The starting design is an antibody Fv that sits along a helical stretch of its target, NADH dehydrogenase [ubiquinone] 1 beta subcomplex subunit 7 from Dictyostelium discoideum, and also reaches the target's N-terminal loop.

Target sequence: MTGHAPESTFNADGSRKMIATQQQCEDKNLPLSFRDYCAHLLIPLNDCRVSTYYAPWKCMDEKHAYEGCQYDEYLYRKIKKSEQDEAERIKREVVIEKENPKDRPYEEIKLS

Starting design: VH: EVQLVQSGAEVKKPGSSVKVSCKASGGIFRRYAISWVRQAPGQGLEWMGVILPIDDFINYAQKFQGRVTITADESTSTAYMELSSLRSEDTAVYYCARSNPFYLQRFYFNYWGQGTLVTVSS VL: NFMLTQPHSVSESPGKTVTISCTRSSGNIRYYSVQWYQQRPGSAPTTVIYDNSKRPSGVPDRFSGSIDSSSNSASLTISGLKTEDEADYYCQSQDFSLKTAVFGGGTKLTVL

A model of the two together, with the target as the first chain:
């Protein structure tokens, strides 16, 4: 089977996309702790390592694809935390304006 | 709308430094990657490096390691590229380009600045 | 380190189809994405293909991209050639570490 570019790990709405199925993970005996959004890249990495007798200089493409995906998991969490912190800050500002009516004379609340 | 506006053309002497700016609008600046790409007259595109402010990530092409410094000022939504020890071979148009921060997407250069001509001559 | 090799020039008549190749010297192309940029004289590059085969909004569907793992190459295909397609075309991909980008040498397309 000719290779294809890695499928995007993001849905159209920006959320993470789980590509590996439960069956694919079970068929490859993937431990539950490794069944994350990057499992579809870990499976071919593991297959390559087995077929090359775990030679440390082999499977570099597969390894870098998997590591890239893991980095994206970290970055996604960091971005989502940043978004959550900003949303909480905005909610606090709205509550403060409600508790000080003189500062809210029918003006729209700015979100920034 | 995303827009990348670069500083104006510069004429420099060999041995000096140049610092080109790239002001980005559209979205929250720190969450995007900014790459720098140059093009010598009549030549191809050459990637120089990238900055991703949210992760404090900076990386350079090996050819420019030691001469290039890429920085960002989040308060002004501006990225900077500084190239030191200029030589006549550094005469080129320098572009900034923006991409999403994620691993493969980071090098989908969706938006380009207008380019900055830097001329290095005696 | 790796290289992306493109033909120096290609030419074809209006209405015909041209294919521009981009061969990766090392590393399996299926684990990296390929972008294609169009540059007209005096202008900044613009993206015509990203992620191997996807078109940004506003790019005509006569532009298509593909990869071939057996030859470790990517192709930009432009059908129904128009005189405005006369430009330089660059492919671009990532290195093994996924931390740097590399451009091909560029292909000058002449529409006769």
């Amino acid at each position: 089977m000719t290779g294809h570019a890695p499928e995007s790990t993001f849905n159209a709405d920006g959320s993470r996309k789980m590509i590996a199925t439960q069956q694919q993970c079970e068929d490859k005996n993937l431990p539950l702790s490794f069944r994350d959004y990057c499992a579809h890249l870990l499976i071919p990495l593991n297959d390559c390592r087995v077929s090359t007798y775990y030679a440390p200089w082999k499977c570099m493409d597969e390894k870098h694809a998997y590591e890239g995906c893991q980095y994206d998991e970290y970055l996604y969490r960091k971005i989502k935390k940043s978004e959550q912190d900003e949303a909480e800050r905005i909610k606090r500002e709205v509550v403060i304006e409600k508790e000080n009516p003189k500062d809210r004379p029918y003006e729209e609340i700015k979100l920034s | 709308e995303v827009q990348l506006v670069q500083s104006g053309a510069e004429v420099k002497k060999p041995g000096s430094s140049v610092k080109v700016s790239c002001k980005a609008s559209g979205g929250i600046f720190r969450r995007y990657a900014i790459s720098w790409v140059r093009q010598a007259p009549g030549q191809g595109l050459e990637w120089m490096g990238v900055i991703l402010p949210i992760d404090d990530f900076i990386n350079y092409a090996q050819k420019f390691q030691g001469r290039v410094t890429i920085t960002a000022d989040e308060s002004t939504s501006t990225a900077y590229m500084e190239l030191s020890s200029l030589r006549s071979e550094d005469t080129a148009v320098y572009y900034c380009a923006r991409s999403n921060p994620f691993y493969l997407q980071r090098f989908y250069f969706n938006y380009w600045g207008q380019g900055t001509l830097v001329t290095v001559s005696s | 380190n790796f290289m992306l090799t493109q033909p120096h020039s290609v030419s074809e008549s209006p209405g015909k189809t041209v294919t521009i190749s981009c061969t990766r010297s090392s590393g399996n192309i299926r684990y990296y994405s390929v972008q294609w940029y169009q540059q007209r004289p005096g202008s900044a590059p613009t993206t015509v293909i990203y992620d191997n085969s996807k078109r940004p909004s506003g790019v005509p569907d006569r532009f298509s991209g593909s990869i071939d793992s057996s030859s470790n190459s990517a192709s930009l295909t432009i059908s129904g050639l128009k005189t405005e397609d006369e430009a330089d075309y660059y492919c671009q991909s990532q290195d093994f570490s996924l931390k740097t980008a590399v451009f091909g040498g560029g292909t000058k397309l002449t529409v006769l």

Residues are numbered sequentially along each chain, not by an antibody scheme. In CDR-H2, heavy-chain D55 forms a salt bridge with target K78 and hydrogen bonds with target Y71 and Y74. In CDR-H3, heavy-chain F102 lies against target F10, D72, L75, Y76 and I79. The light chain covers target D61, E62 and H64, along with H4 and A5 in the target's loop.

All structures, and all verdicts of stronger, weaker or unchanged binding, are computed rather than measured. Each variant is built on and compared with the parent sequence, the best design up to that point.

The first variant combines heavy-chain D55E and R106L, and predicted binding is about the same. The longer glutamate keeps the salt bridge to target K78 and the hydrogen bond to Y71, but loses the bond to Y74. In CDR-H3, leucine gives up the arginine's contact with target Y71. The pose shifts, and new contacts from heavy-chain I28 to target E83 and E86 may offset the losses.

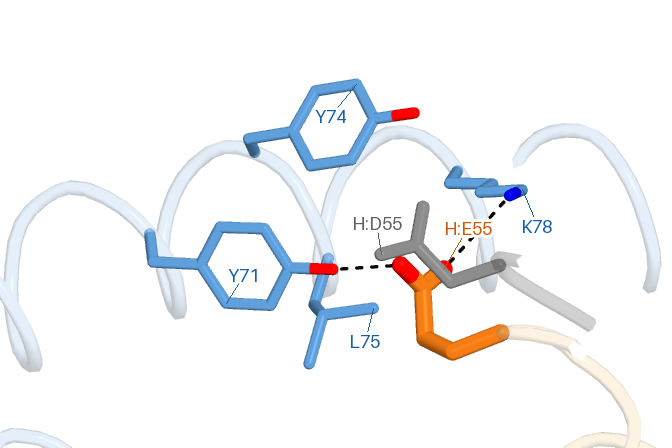
Heavy-chain D55E, with the old side chain in gray, the new one in orange, and target Y71, Y74, L75 and K78 in blue. Dashes in these pictures mark polar contacts in a single prediction; the discussion ignores those that don't recur across predictions.

Heavy-chain R106P with light-chain R30G leaves predicted binding essentially unchanged. Proline loses the arginine's hydrogen bond to target Y71. In CDR-L1, an arginine that only grazes the target gives way to a glycine whose backbone hydrogen-bonds to that of target A5. The substitutions could be individually neutral or could cancel.

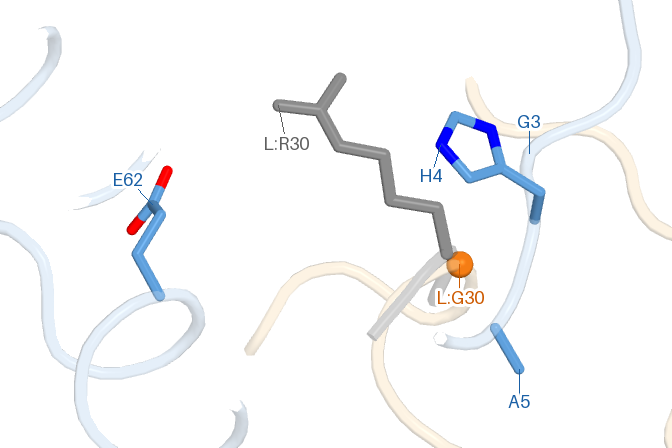
Light-chain R30G beside target G3, H4, A5 and E62.

With light-chain N28Y, predicted binding holds level. This CDR-L1 position keeps its backbone hydrogen bond to target D61, and the new ring rests against the same residue. A backbone bond can survive a change of side chain, which may explain the tolerance.

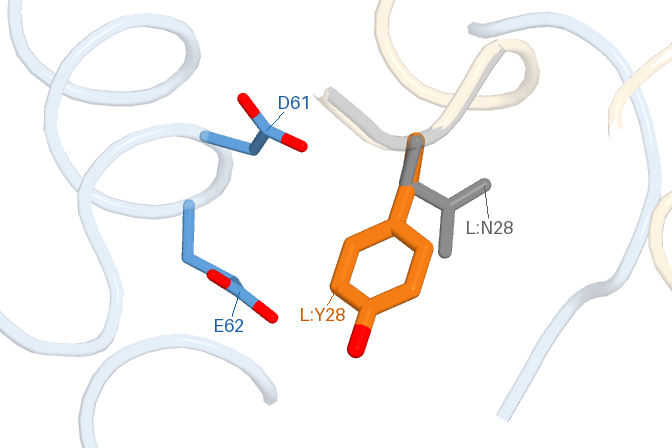
Light-chain N28Y with target D61 and E62.

Heavy-chain Q105I makes little difference to predicted binding. The CDR-H3 glutamine only brushes target F10, whereas isoleucine settles against target G68 and Y71. As the pose shifts, however, heavy-chain F102 leaves target D72, L75 and Y76, so one area of packing appears to be traded for another.

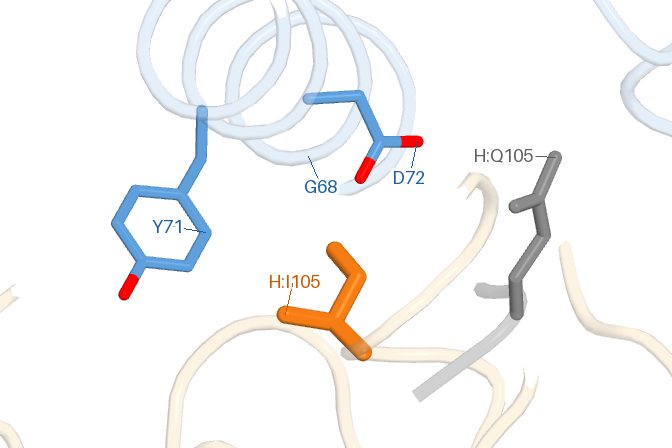
Heavy-chain Q105I near target G68, Y71 and D72, with the old binder laid onto the new pose.

Heavy-chain R31N and light-chain R30G together make predicted binding stronger. In CDR-H1, the arginine lies against target E83, while the shorter asparagine meets target I79 and hydrogen-bonds to S82. The light-chain glycine again bonds to the backbone of target A5, and heavy-chain I28 gains target E83 and E86. A closer fit in both regions is plausible, but neither substitution is tested alone. Both enter the parent sequence.

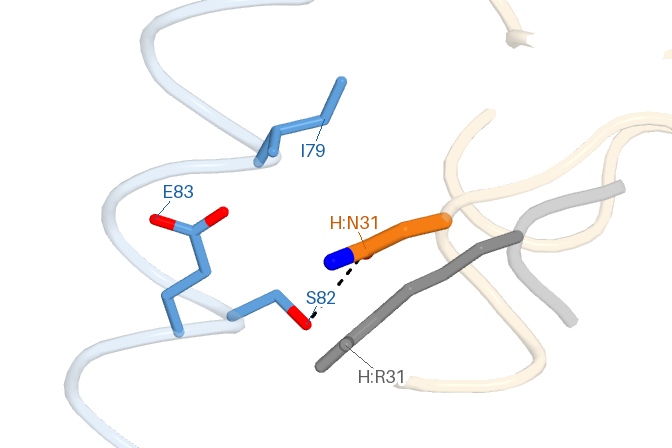
Heavy-chain R31N alongside target I79, S82 and E83.

Light-chain K54N has no clear effect on predicted binding. Neither lysine nor asparagine at this CDR-L2 position makes lasting contact with the target. Elsewhere, CDR-L1 picks up target G3 while the heavy chain loses some packing.

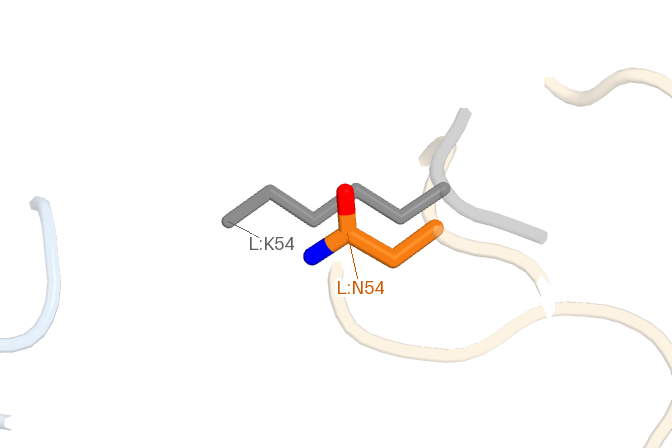
Light-chain K54N, with no target residue close enough to draw.

After heavy-chain F102E and R106I, predicted binding stays about where it was. Glutamate abandons the phenylalanine's contacts with target F10, D72, Y76 and I79, and heavy-chain position 106 is marginal both before and after. Removing a well-packed ring would ordinarily be costly. Here the pose shifts and heavy-chain L104 moves onto target F10 and D72, which may compensate.

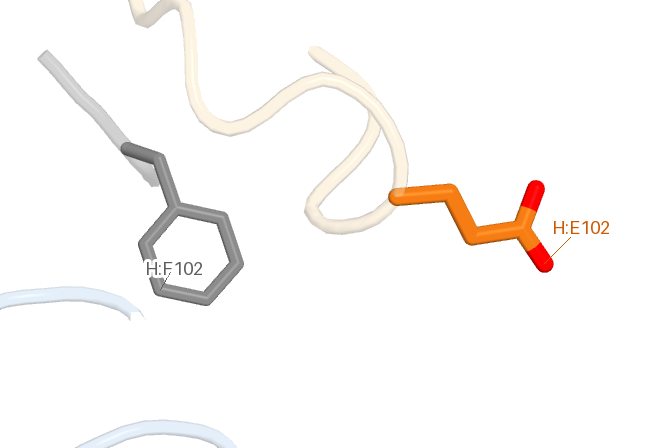
Heavy-chain F102E, with the old binder laid onto the new pose and no target residue near enough to show.

The pair light-chain S33M and N52Y gives slightly stronger predicted binding. The original small polar residues, in CDR-L1 and CDR-L2 respectively, hardly reach target A5. Methionine now contacts target P6, and tyrosine covers both A5 and P6. Larger side chains probably suit this nonpolar part of the loop, although light-chain G30 loses its backbone bond to target A5. Both substitutions are carried forward.

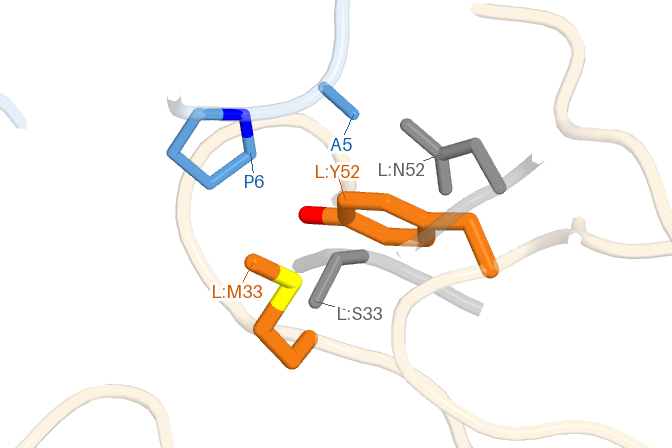
Light-chain N52Y and S33M with target A5 and P6.

Heavy-chain N31I, paired with the light-chain reversion Y52N, leaves predicted binding much the same. Isoleucine stays against target I79 but cannot make the asparagine's hydrogen bond to S82, and the light-chain asparagine gives up the packing against target A5 and P6. Neither interaction seems indispensable, though new CDR-H3 contacts with target H64 and S8 may mask a cost.

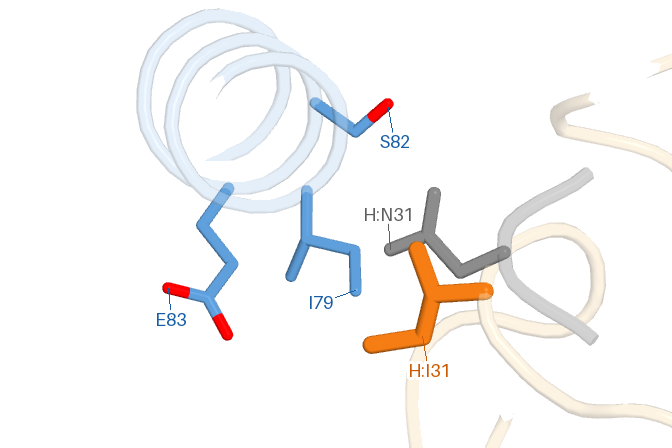
Heavy-chain N31I next to target I79, S82 and E83.

For heavy-chain R30H with F102Y, predicted binding is comparable to that of the parent sequence. Histidine preserves the CDR-H1 hydrogen bond to target S82. Tyrosine covers the same target residues as phenylalanine, namely F10, D72, L75, Y76 and I79, and its added hydroxyl brings no evident benefit.

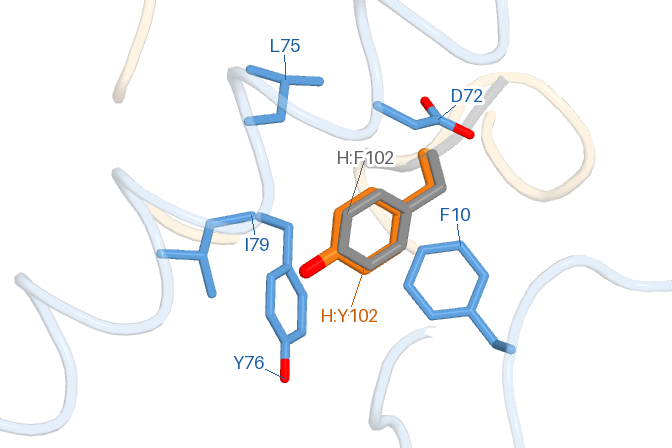
Heavy-chain F102Y among target F10, D72, L75, Y76 and I79.

Light-chain Y52N on its own scarcely changes predicted binding. The ring's packing against target A5 and P6 disappears, while light-chain G30 regains its backbone bond to A5. This suggests that the tyrosine is dispensable with light-chain M33 present, although the pair's earlier gain is too slight to assign confidently to the methionine. The parent sequence keeps the tyrosine.

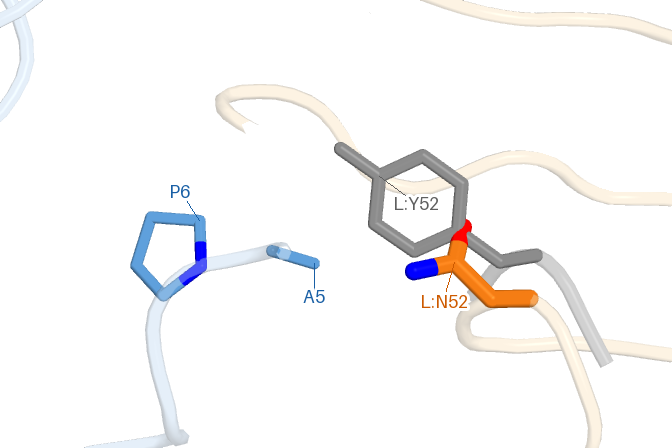
Light-chain Y52N beside target A5 and P6.

Combining heavy-chain N31K and F102M yields similar predicted binding. Lysine keeps target I79 and exchanges the hydrogen bond to S82 for a salt bridge with E83, while heavy-chain I28 loses target E83 and E86. Methionine retains the phenylalanine's partners except target I79, so a flexible hydrophobic side chain can apparently stand in for the ring.

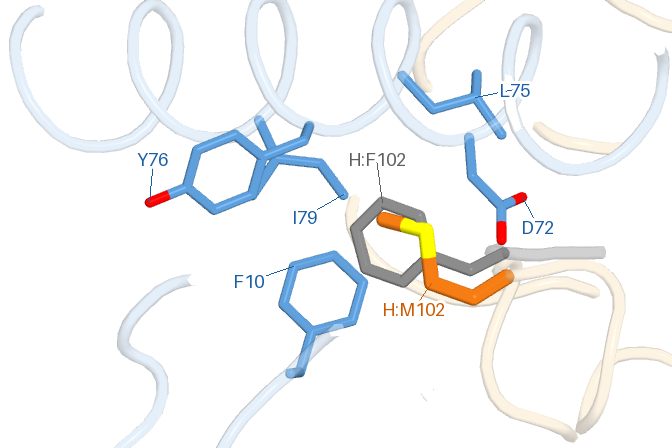
Heavy-chain F102M with target F10, D72, L75, Y76 and I79.

Light-chain N28K is about neutral for predicted binding. The backbone bond to target D61 persists, and lysine adds packing there and a salt bridge to target E62. Exposed salt bridges often give little because water competes for the charges, and light-chain F96 also loses its packing against target H64.

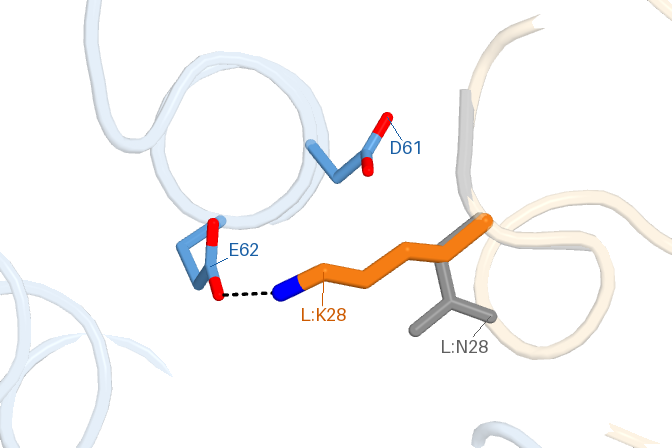
Light-chain N28K near target D61 and E62.

With heavy-chain P101D, predicted binding is slightly stronger. The CDR-H3 proline rests against target I79, whereas aspartate has no consistent target partner, so its own contacts do not explain the gain. The pose shifts: heavy-chain F102 leaves target F10 and D72, and heavy-chain Y103 moves onto target F10, L75 and Y76. Removing proline's backbone constraint may let the loop seat differently. This variant becomes the parent sequence.

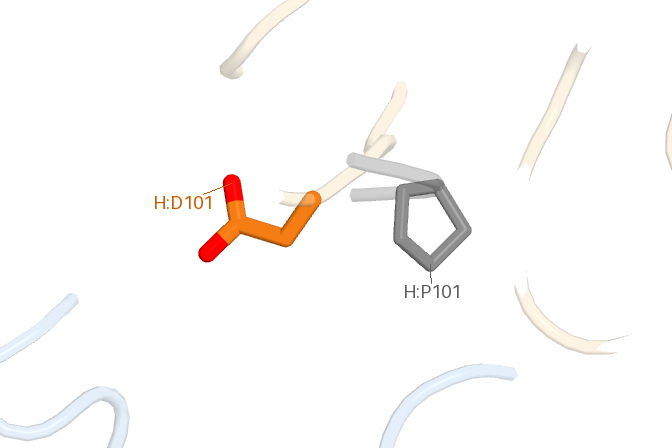
Heavy-chain P101D, with the old binder laid onto the new pose and no target residue within drawing range.

Heavy-chain D55L with R106V makes predicted binding weaker. Leucine lies against target Y71, Y74 and L75 but cannot reproduce the aspartate's hydrogen bonds or its salt bridge to target K78. Valine loses the arginine's contact with target F10, and in the shifted pose heavy-chain I54 loses its backbone bond to target K78. Since glutamate was tolerated earlier, loss of the carboxylate is a likely contributor, but the two substitutions cannot be separated.

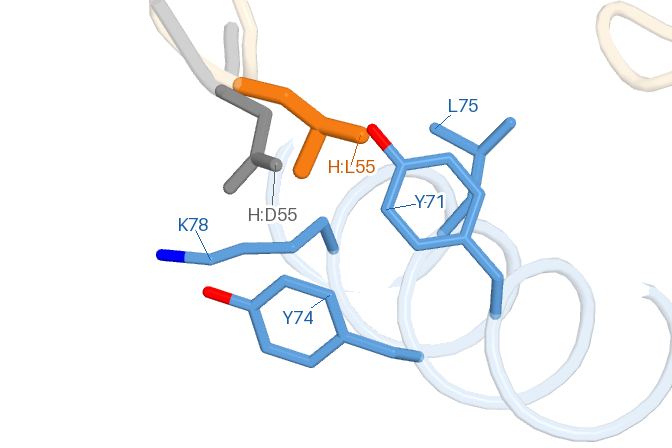
Heavy-chain D55L among target Y71, Y74, L75 and K78.

When heavy-chain R106L accompanies light-chain N28S, predicted binding is slightly weaker. Serine keeps the backbone bond to target D61 and adds a side-chain hydrogen bond. Leucine loses target F10 and only skims Y71, and the pose shifts so that heavy-chain Y103 also leaves target F10. The arginine, replaceable in earlier variants, may matter more in the rearranged CDR-H3, though the serine could share responsibility.

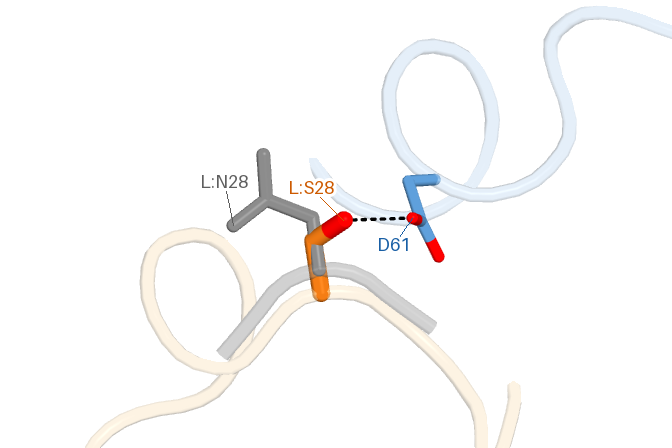
Light-chain N28S with target D61.

Heavy-chain L104Q produces no appreciable change in predicted binding. Leucine contacts target G68 and Y71 and bonds through its backbone to target D72, whereas glutamine lies against target F10. Heavy-chain Q105 loses its hydrogen bonds to target D72, but heavy-chain R106 forms a salt bridge there, possibly making up the difference.

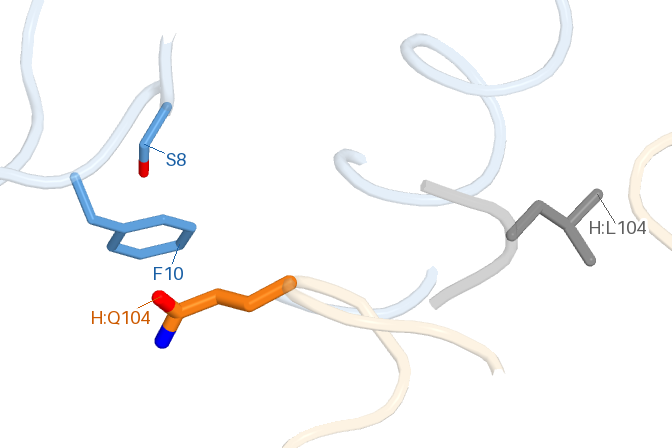
Heavy-chain L104Q near target S8 and F10, with the old binder laid onto the new pose.

Heavy-chain Y103W plus R106F results in weaker predicted binding. Tyrosine spans target F10, D72, L75, Y76 and I79, but the bulkier tryptophan keeps only F10 and D72. Phenylalanine loses the arginine's contact with target F10 and makes just a glancing approach to D72. Poorer coverage of the helix's hydrophobic face is a reasonable explanation, though either substitution could be responsible.

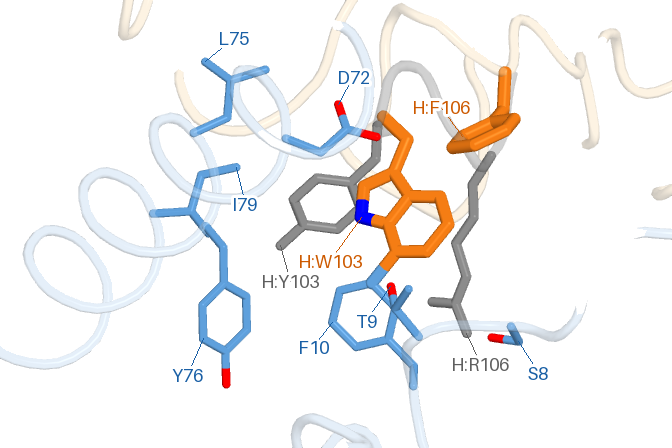
Heavy-chain Y103W and R106F with target residues including F10, D72, L75, Y76 and I79.

The best design overall carries heavy-chain R31N and P101D with light-chain R30G, S33M and N52Y. Its predicted binding is far stronger than that of the starting design, and its interface is modelled with moderate confidence.

Final design: VH: EVQLVQSGAEVKKPGSSVKVSCKASGGIFRNYAISWVRQAPGQGLEWMGVILPIDDFINYAQKFQGRVTITADESTSTAYMELSSLRSEDTAVYYCARSNDFYLQRFYFNYWGQGTLVTVSS VL: NFMLTQPHSVSESPGKTVTISCTRSSGNIGYYMVQWYQQRPGSAPTTVIYDYSKRPSGVPDRFSGSIDSSSNSASLTISGLKTEDEADYYCQSQDFSLKTAVFGGGTKLTVL

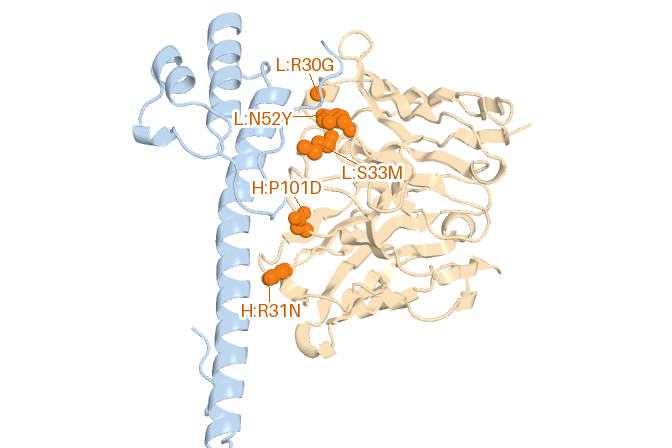
The whole final complex, with the target in pale blue, the binder in pale orange, and side chains that differ from the start as orange spheres.

Against this target, the predictions favor an interface carried mainly by CDR-H2 and CDR-H3. Heavy-chain position 55 suits an acidic side chain that can engage target K78 and the nearby Y71 and Y74, with hydrophobic heavy-chain L52 and I54 against target L75 and I79. The target patch of F10, L75, Y76 and I79 suits a large hydrophobic or aromatic group, supplied by heavy-chain Y103 once aspartate replaces heavy-chain P101. Beside it, target D72 takes hydrogen bonds from heavy-chain Q105 and the backbone of heavy-chain L104, while heavy-chain R106 rests on target F10.

At the edges, the predictions favor heavy-chain N31 together with light-chain G30 and, more mildly, the larger light-chain pair M33 and Y52 near target A5 and P6. Light-chain Y31, Y32 and F96 provide aromatic cover around target D61 and H64. Heavy-chain position 31 and light-chain positions 28 and 52 accept alternatives, and added salt bridges to target E62 or E83 bring no clear predicted gain.

The changes to avoid are those that replace heavy-chain R106 in the final loop arrangement, especially together with removal of the acid at heavy-chain 55 or enlargement of heavy-chain Y103 to tryptophan. These warnings rest on paired substitutions, so they apply most firmly to the combinations tried.